# Designing a minibinder against the Nocardia terminase small subunit

The binder covers a mostly greasy surface on the target's helices, dotted with a few charges. In the starting design, binder helix 1 runs past H115, L111, L108 and W78, then on to F82, M85, L86, R89, I94 and F97. Helix 2 lies beside V98, A101, D105 and M112, and reaches loop residues L117 and V123. Two polar contacts stand out: binder R9 forms a salt bridge with target E75, and binder S6 hydrogen-bonds to target H115.

The target is the terminase small subunit from Nocardia, possibly one domain of it; in tailed phages, such proteins help select viral DNA for packaging.

Target: MARKGKAAGKVTPETMAKQQRCLDLAVRGITYAEIAEHEGYSGESGARAAVHAALKRAASEAAETVRPLMIARAEKLWEHGFGVMLEGRDQQDIDMFVKGAGVADKALARLMRLHGLDEPPAVQVSVGTDLESLKRDFAKLLDAGEPIEAEVVEGGDPE

Starting binder, 70 residues: MSSSSSLSRIADMISALLEFLKEFDKKFDAIIADDDDDDDDDREERRRAKRVINRIIDALEEAMDLLEAA

Folding the sequences together gives this model.
């Protein structure tokens, strides 16, 4: 189950418990609208505020605990993604290789963000993209390459 | 906070992934340059994989530049 921090809050115990339930539901992927109906808020904003209050409380009292946990999870994700990538290579499974590489990349992006480093967004791995989408991506690739090459030639660098 | 040793570990992880992907990308270039239209499905899969791999390489190089600048 979800871990809970000991919060030294000034809010009532009933309010803190309600906020924690909202967070638990959100972690399970339940929408704010559904949380609001379930917990008796008049709208999504109340449920969202409750989830954010629970997160803020946990972060302010156990930030070092939360951050190291998330770092450890991201490191495990990297190890898993890298291993899946290598297994895909060994089995000549291009789909597995690309997915593994994408997972490893996303894990690294999370690690850099968790360490306070700004990293470019991780590449989204899309497998099963139809042929028309691939052709469109290819055409964009051809388009993007031309201006850069022309700019370099315009720079007049000697041959 | 041991940010220096953490940055070094992240850099090692990025370098490992980069070296592996670049080596694989070169092998894919040789296969594609063979101009062998074996199976249309296999050819399309290889081209898609190459594009995704190149995008990941670019992102990792930018990440490495960020780490070295820090």

Every structure and every effect on binding below is a model's computation; nothing here has been measured.

## Step 1: I10W/L17I

Both swaps are on binder helix 1. I10 rests against target L111 and H115, while L17 sits among F82, M85 and A104. The pair is predicted to destabilize the complex, so the starting design remains the current lead. The model offers no trustworthy contacts for either new residue. Tryptophan's bulk may be a problem at 10, but this step cannot separate the two swaps.

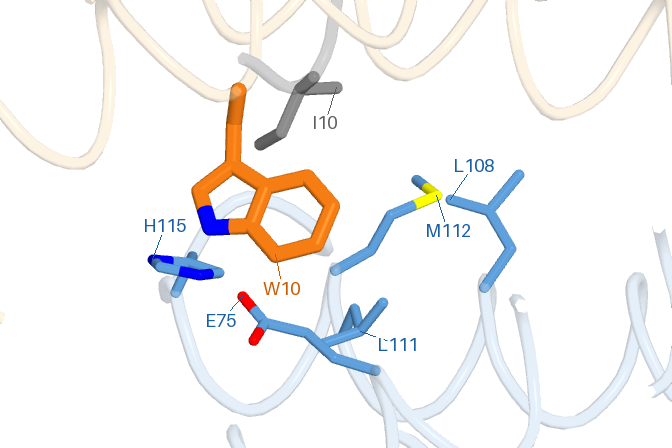
I10W beside target residues E75, L108, L111, M112 and H115, with the old side chain gray, the new one orange and the target blue. Only one of the repeated predictions is pictured each time, with dashes for its possible hydrogen bonds; the text counts only contacts that most of the models share.

## Step 2: K27M

K27 lies towards the end of helix 1 and has no lasting contact with the target. Swapping its charge for a greasy side chain has a predicted effect close to zero, and the lead is unchanged. M27 finds no steady target partner either, which probably explains the indifference.

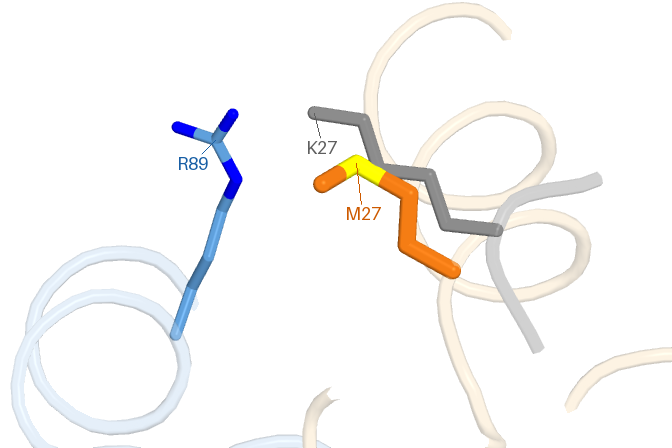
K27M, with target residue R89 the nearest drawn.

## Step 3: I10W

This is the tryptophan swap from step 1 on its own, replacing an isoleucine that touches L111 and H115. The variant scores below the current lead and is not kept. Again its contacts cannot be read with confidence. I10W is thus enough to hurt the prediction by itself, probably because the side chain is too large here; L17I remains unjudged.

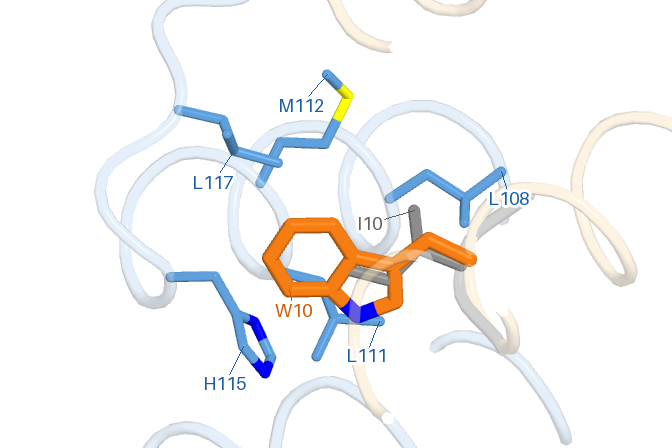
I10W laid onto the earlier design's pose, near target residues L108, L111, M112, H115 and L117.

## Step 4: R46E

R46, on helix 2, only grazes target I94. The swap reverses its charge. By the model, the variant is about as likely to bind as the lead, which stays in place. E46 makes fuller contact with I94, yet gains nothing by it. I94 is uncharged, so it gives neither sign of charge an obvious advantage.

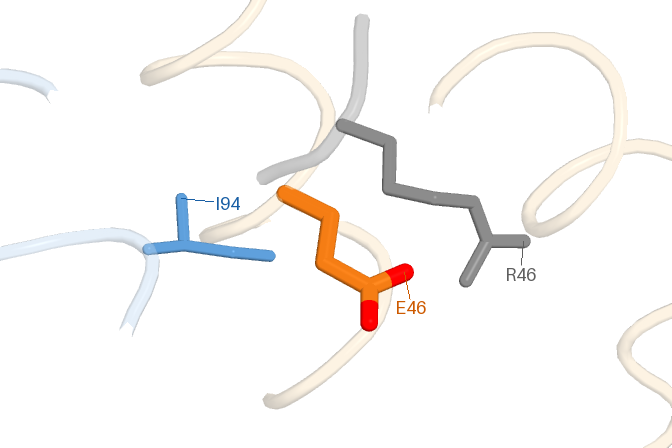
R46E beside target residue I94.

## Step 5: E62V

E62 is on helix 2, with a slight touch on target P120. Valine removes the charge. The change is expected neither to help nor to hurt, and is not carried forward. V62 has no steady contact and the binder's pose shifts, but the contacts do not show why the score holds level.

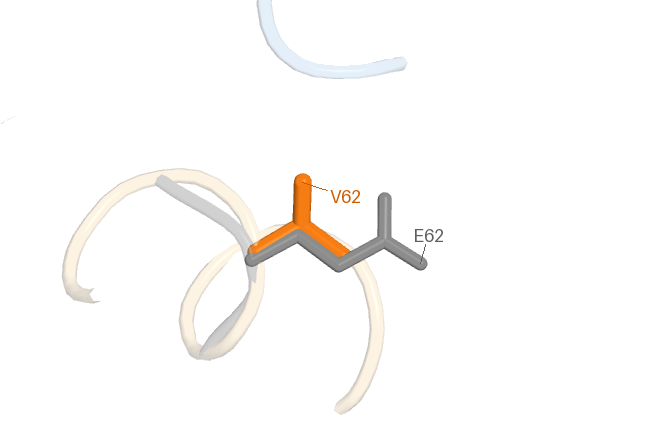
E62V, with the old binder laid onto the new pose and no target residue close enough to draw.

## Step 6: K27M/D42E/E45Q

K27 and D42 have no steady target contacts; E45, on helix 2 like D42, lightly touches target D95. Together the swaps score level with the current lead, which is retained. None of the new residues has a reliably placed contact. E45Q removes a negative charge near the acidic D95, which could be favorable, but no separate benefit can be read from this combination.

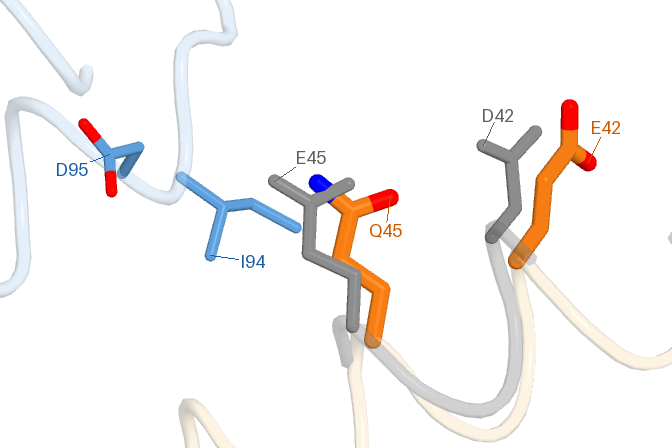
E45Q and D42E laid onto the earlier design's pose, near target residues I94 and D95.

## Step 7: F20L

F20 sits mid-helix 1, against target M85, L86, R89 and F97. Leucine keeps the position greasy but makes it smaller and removes the ring. The predicted effect is positive, and F20L enters the lead. L20 keeps all four contacts and adds F82. Nearby, binder L21 gains M85 and E23 forms a salt bridge with R89, while M13 loses L108. A smaller side chain probably suits this crowded patch better.

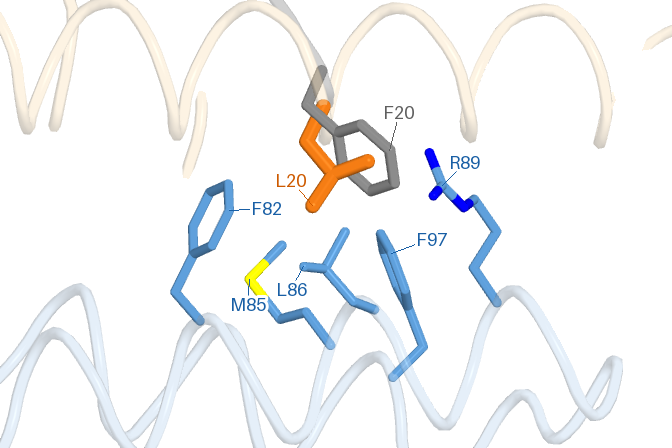
F20L among target residues F82, M85, L86, R89 and F97.

## Step 8: S3R/I10L/E45Q

In the current lead, S3 near the start of helix 1 and E45 on helix 2 have no steady target contacts, while I10 touches H115. The three swaps together score above the lead, and all are carried forward. R3 now brushes H115 and L117, L10 meets L111 and M112, and Q45 lightly touches D95. Binder L7 also gains H115. Leucine is as greasy as isoleucine and suits L111 and M112, but the gain belongs to the set.

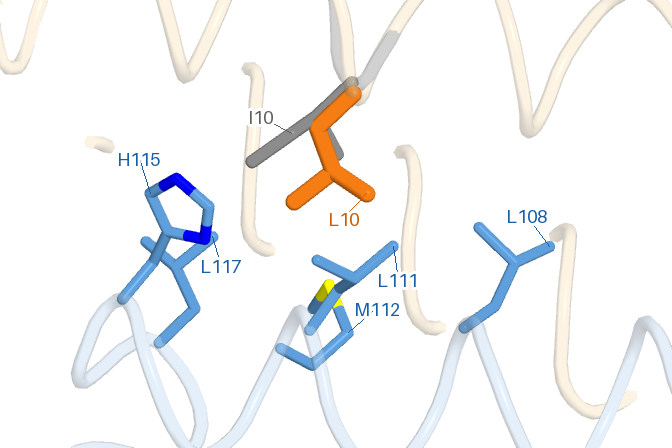
I10L, with the old binder laid onto the new pose, near target residues L108, L111, M112, H115 and L117.

## Step 9: A63S

A63, on helix 2, lightly touches target M112. Serine adds a small polar group. The predicted effect is negligible, so alanine stays. S63 rests more fully on M112 and hydrogen-bonds to E119, yet the score does not move; the contacts alone do not explain that.

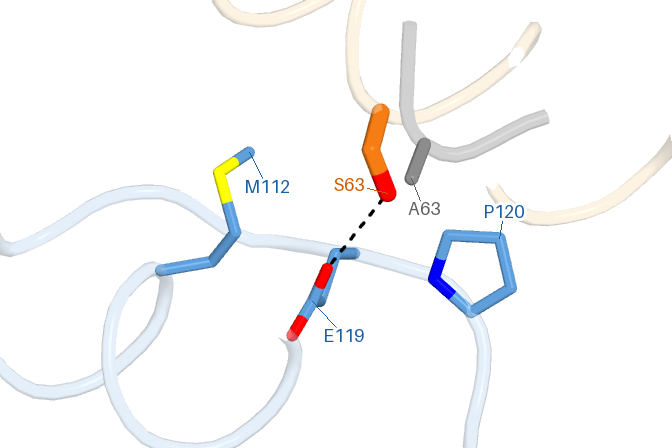
A63S near target residues M112, E119 and P120.

## Step 10: L17T

L17 is on helix 1, against target F82, M85 and A104. Threonine is smaller and carries a hydroxyl. The swap is predicted to stabilize the complex by a large margin, and T17 joins the lead. It hydrogen-bonds to W78 and touches M85 and L108. Binder L60 gains L108, while A16 loses W78. The likely advantage is the hydrogen bond, which leucine's side chain cannot make.

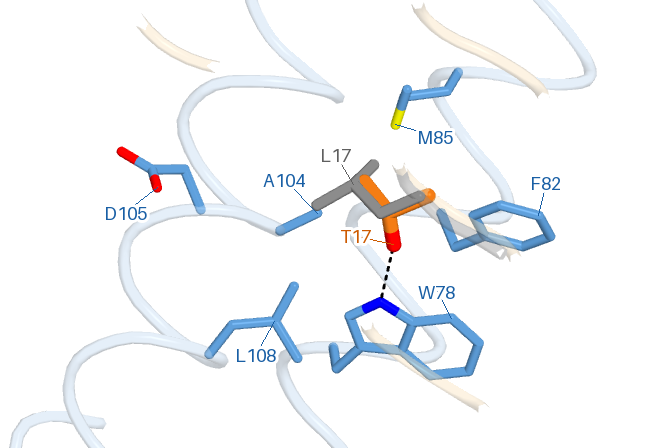
L17T near target residues W78, F82, M85, A104, D105 and L108.

## Step 11: S6A

S6, near the start of helix 1, hydrogen-bonds to target H115 and rests against it. Alanine cannot make that side-chain bond. Even so, the variant scores much like the lead, and serine stays. A6 keeps only a faint touch on H115, so the lost hydrogen bond seems to count for little in the prediction.

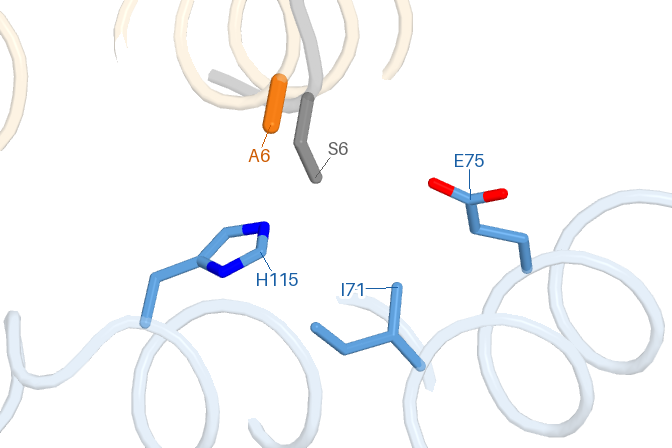
S6A near target residues I71, E75 and H115.

## Step 12: L20W/L67Y

L20 sits among F82, M85, L86, R89 and F97; L67, near the end of helix 2, lightly touches L117. Both swaps bring in larger aromatic side chains. The double variant is much less likely to bind, by the model, and is dropped. Neither new residue has a dependable set of contacts. Tryptophan's size is a plausible problem at 20, but L67Y's share is unknown.

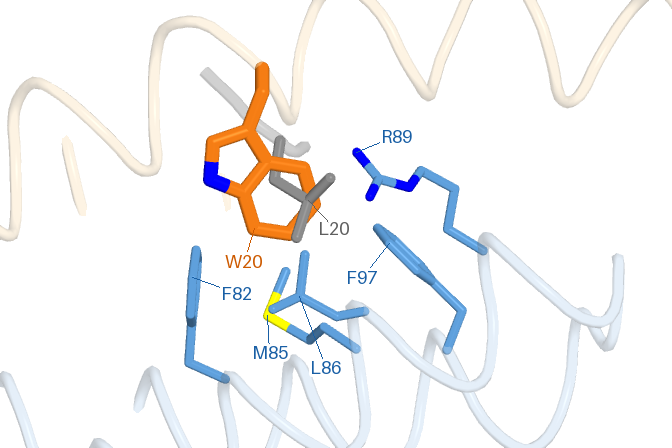
L20W laid onto the earlier design's pose, near target residues F82, M85, L86, R89 and F97.

## Step 13: L10K/T17F

L10 rests against L111, M112 and H115, while T17 hydrogen-bonds to W78 and touches M85 and L108. One swap puts a charge at 10; the other replaces a small polar residue with a large aromatic one. Together they are predicted to destabilize the complex severely, and the lead stands. No new contacts can be trusted. Lysine's charge suits greasy L111 and M112 poorly, and phenylalanine cannot replace threonine's side-chain hydrogen bond, but the damage cannot be divided.

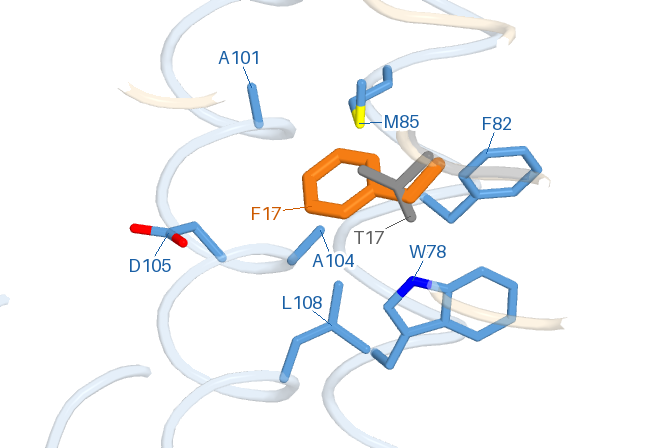
T17F laid onto the earlier design's pose, near target residues W78, F82, M85, A101, A104, D105 and L108.

## Step 14: D12T

D12 is on helix 1 but has no steady contact with the target. Threonine removes its charge. The computed effect is essentially nil, and aspartate stays. T12 has no steady contact either, consistent with a position that matters little to the interface.

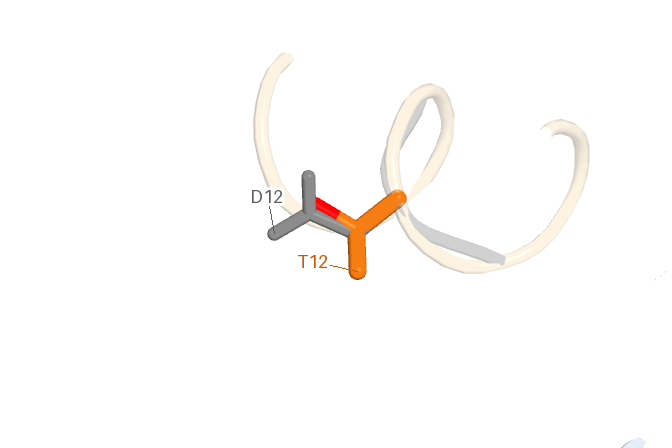
D12T, with no target residue close enough to draw.

## Step 15: I14V

I14, on helix 1, rests against target L108. Valine is slightly smaller and equally greasy. The variant is expected to perform like the lead, which does not change. V14 keeps L108, and binder L67 gains M112 and L117. The similar chemistry of the two side chains probably accounts for the tie.

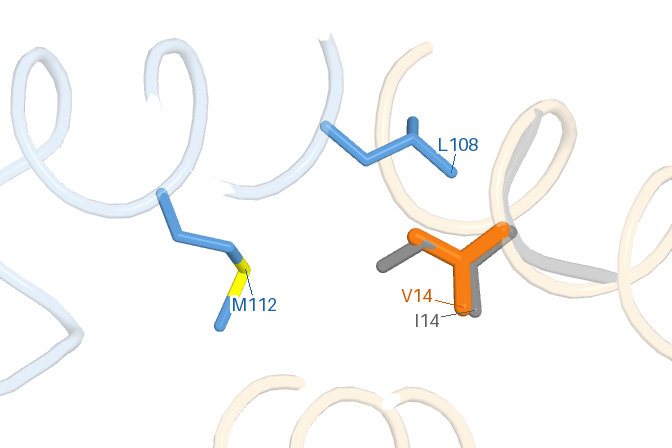
I14V near target residues L108 and M112.

## Step 16: F28L/L66I

F28, late in helix 1, touches target I94; L66, near the end of helix 2, touches M112. Both swaps keep the side chains greasy. The pair scores above the current lead, and both are carried forward. L28 holds I94, while I66 holds M112 and adds D118. Binder S6 loses its packing against H115. Greasy side chains suit I94 and M112, but the contacts do not show which swap brings the gain.

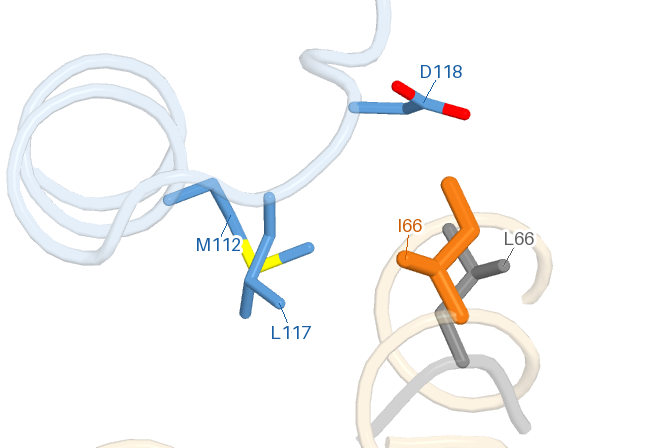
L66I near target residues M112, L117 and D118.

## Step 17: V52M/A63Q

Both positions are on helix 2: V52 sits against target V98, and A63 against M112 and P120. The double swap has no clear predicted effect, so the lead keeps valine and alanine. M52 still meets V98, while Q63 keeps M112 but loses P120. At 52, one greasy side chain replaces another, which may be why little changes.

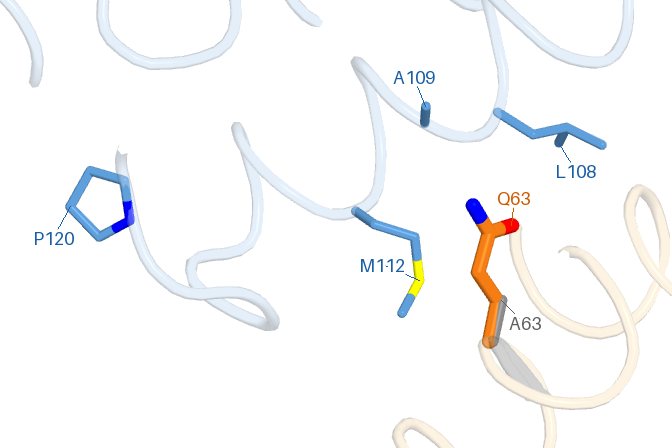
A63Q near target residues L108, A109, M112 and P120.

## The final design

The overall best is the lead from step 16, carrying S3R, I10L, L17T, F20L, F28L, E45Q and L66I. It scores far above the starting design, with a confidently predicted interface.

Final binder: MSRSSSLSRLADMISATLELLKEFDKKLDAIIADDDDDDDDDREQRRRAKRVINRIIDALEEAMDILEAA

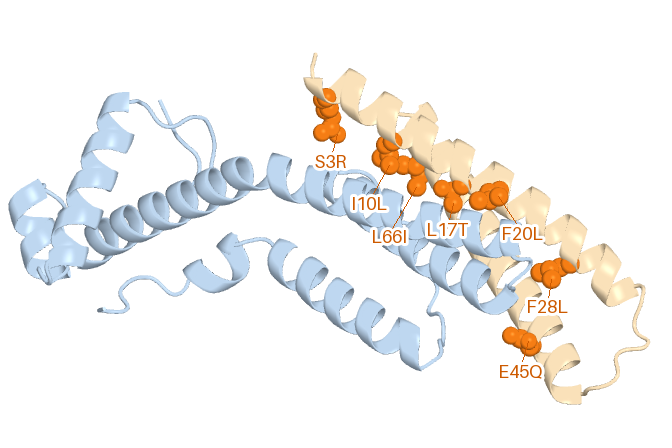
The whole final complex, with the target pale blue, the binder pale orange and the side chains that differ from the start shown as orange spheres.

## What this target wants from a binder

The predictions favor a helix 1 that is greasy but not bulky. Position 20 wants leucine against F82, M85, L86 and F97: it beats phenylalanine directly, and tryptophan fails there, though alongside another swap. Position 10 favors a medium-sized greasy residue facing L111 and M112. Tryptophan hurts there on its own; leucine and lysine were tried only in combinations, one better and one far worse.

Position 17 gives the clearest polar lesson: threonine, hydrogen-bonded to W78, is strongly preferred to leucine. Not every hydrogen bond pays, however, since S6A costs nothing and A63S gains nothing.

Greasy residues at 14, 28, 52 and 66 suit L108, I94, V98 and M112 respectively, with isoleucine and valine interchangeable at 14. In the final model, binder R9 and E23 pair with target E75 and R89, while R3 and Q45 hydrogen-bond to H115 and D95; none of these four has been tested alone in the final design.

Positions 12, 27, 46 and 62 tolerate the changes tried, so they offer freedom more than predicted affinity. The main things to avoid are tryptophan at 10 and, with less certainty, large aromatics at 17 and 20 or a charge at 10.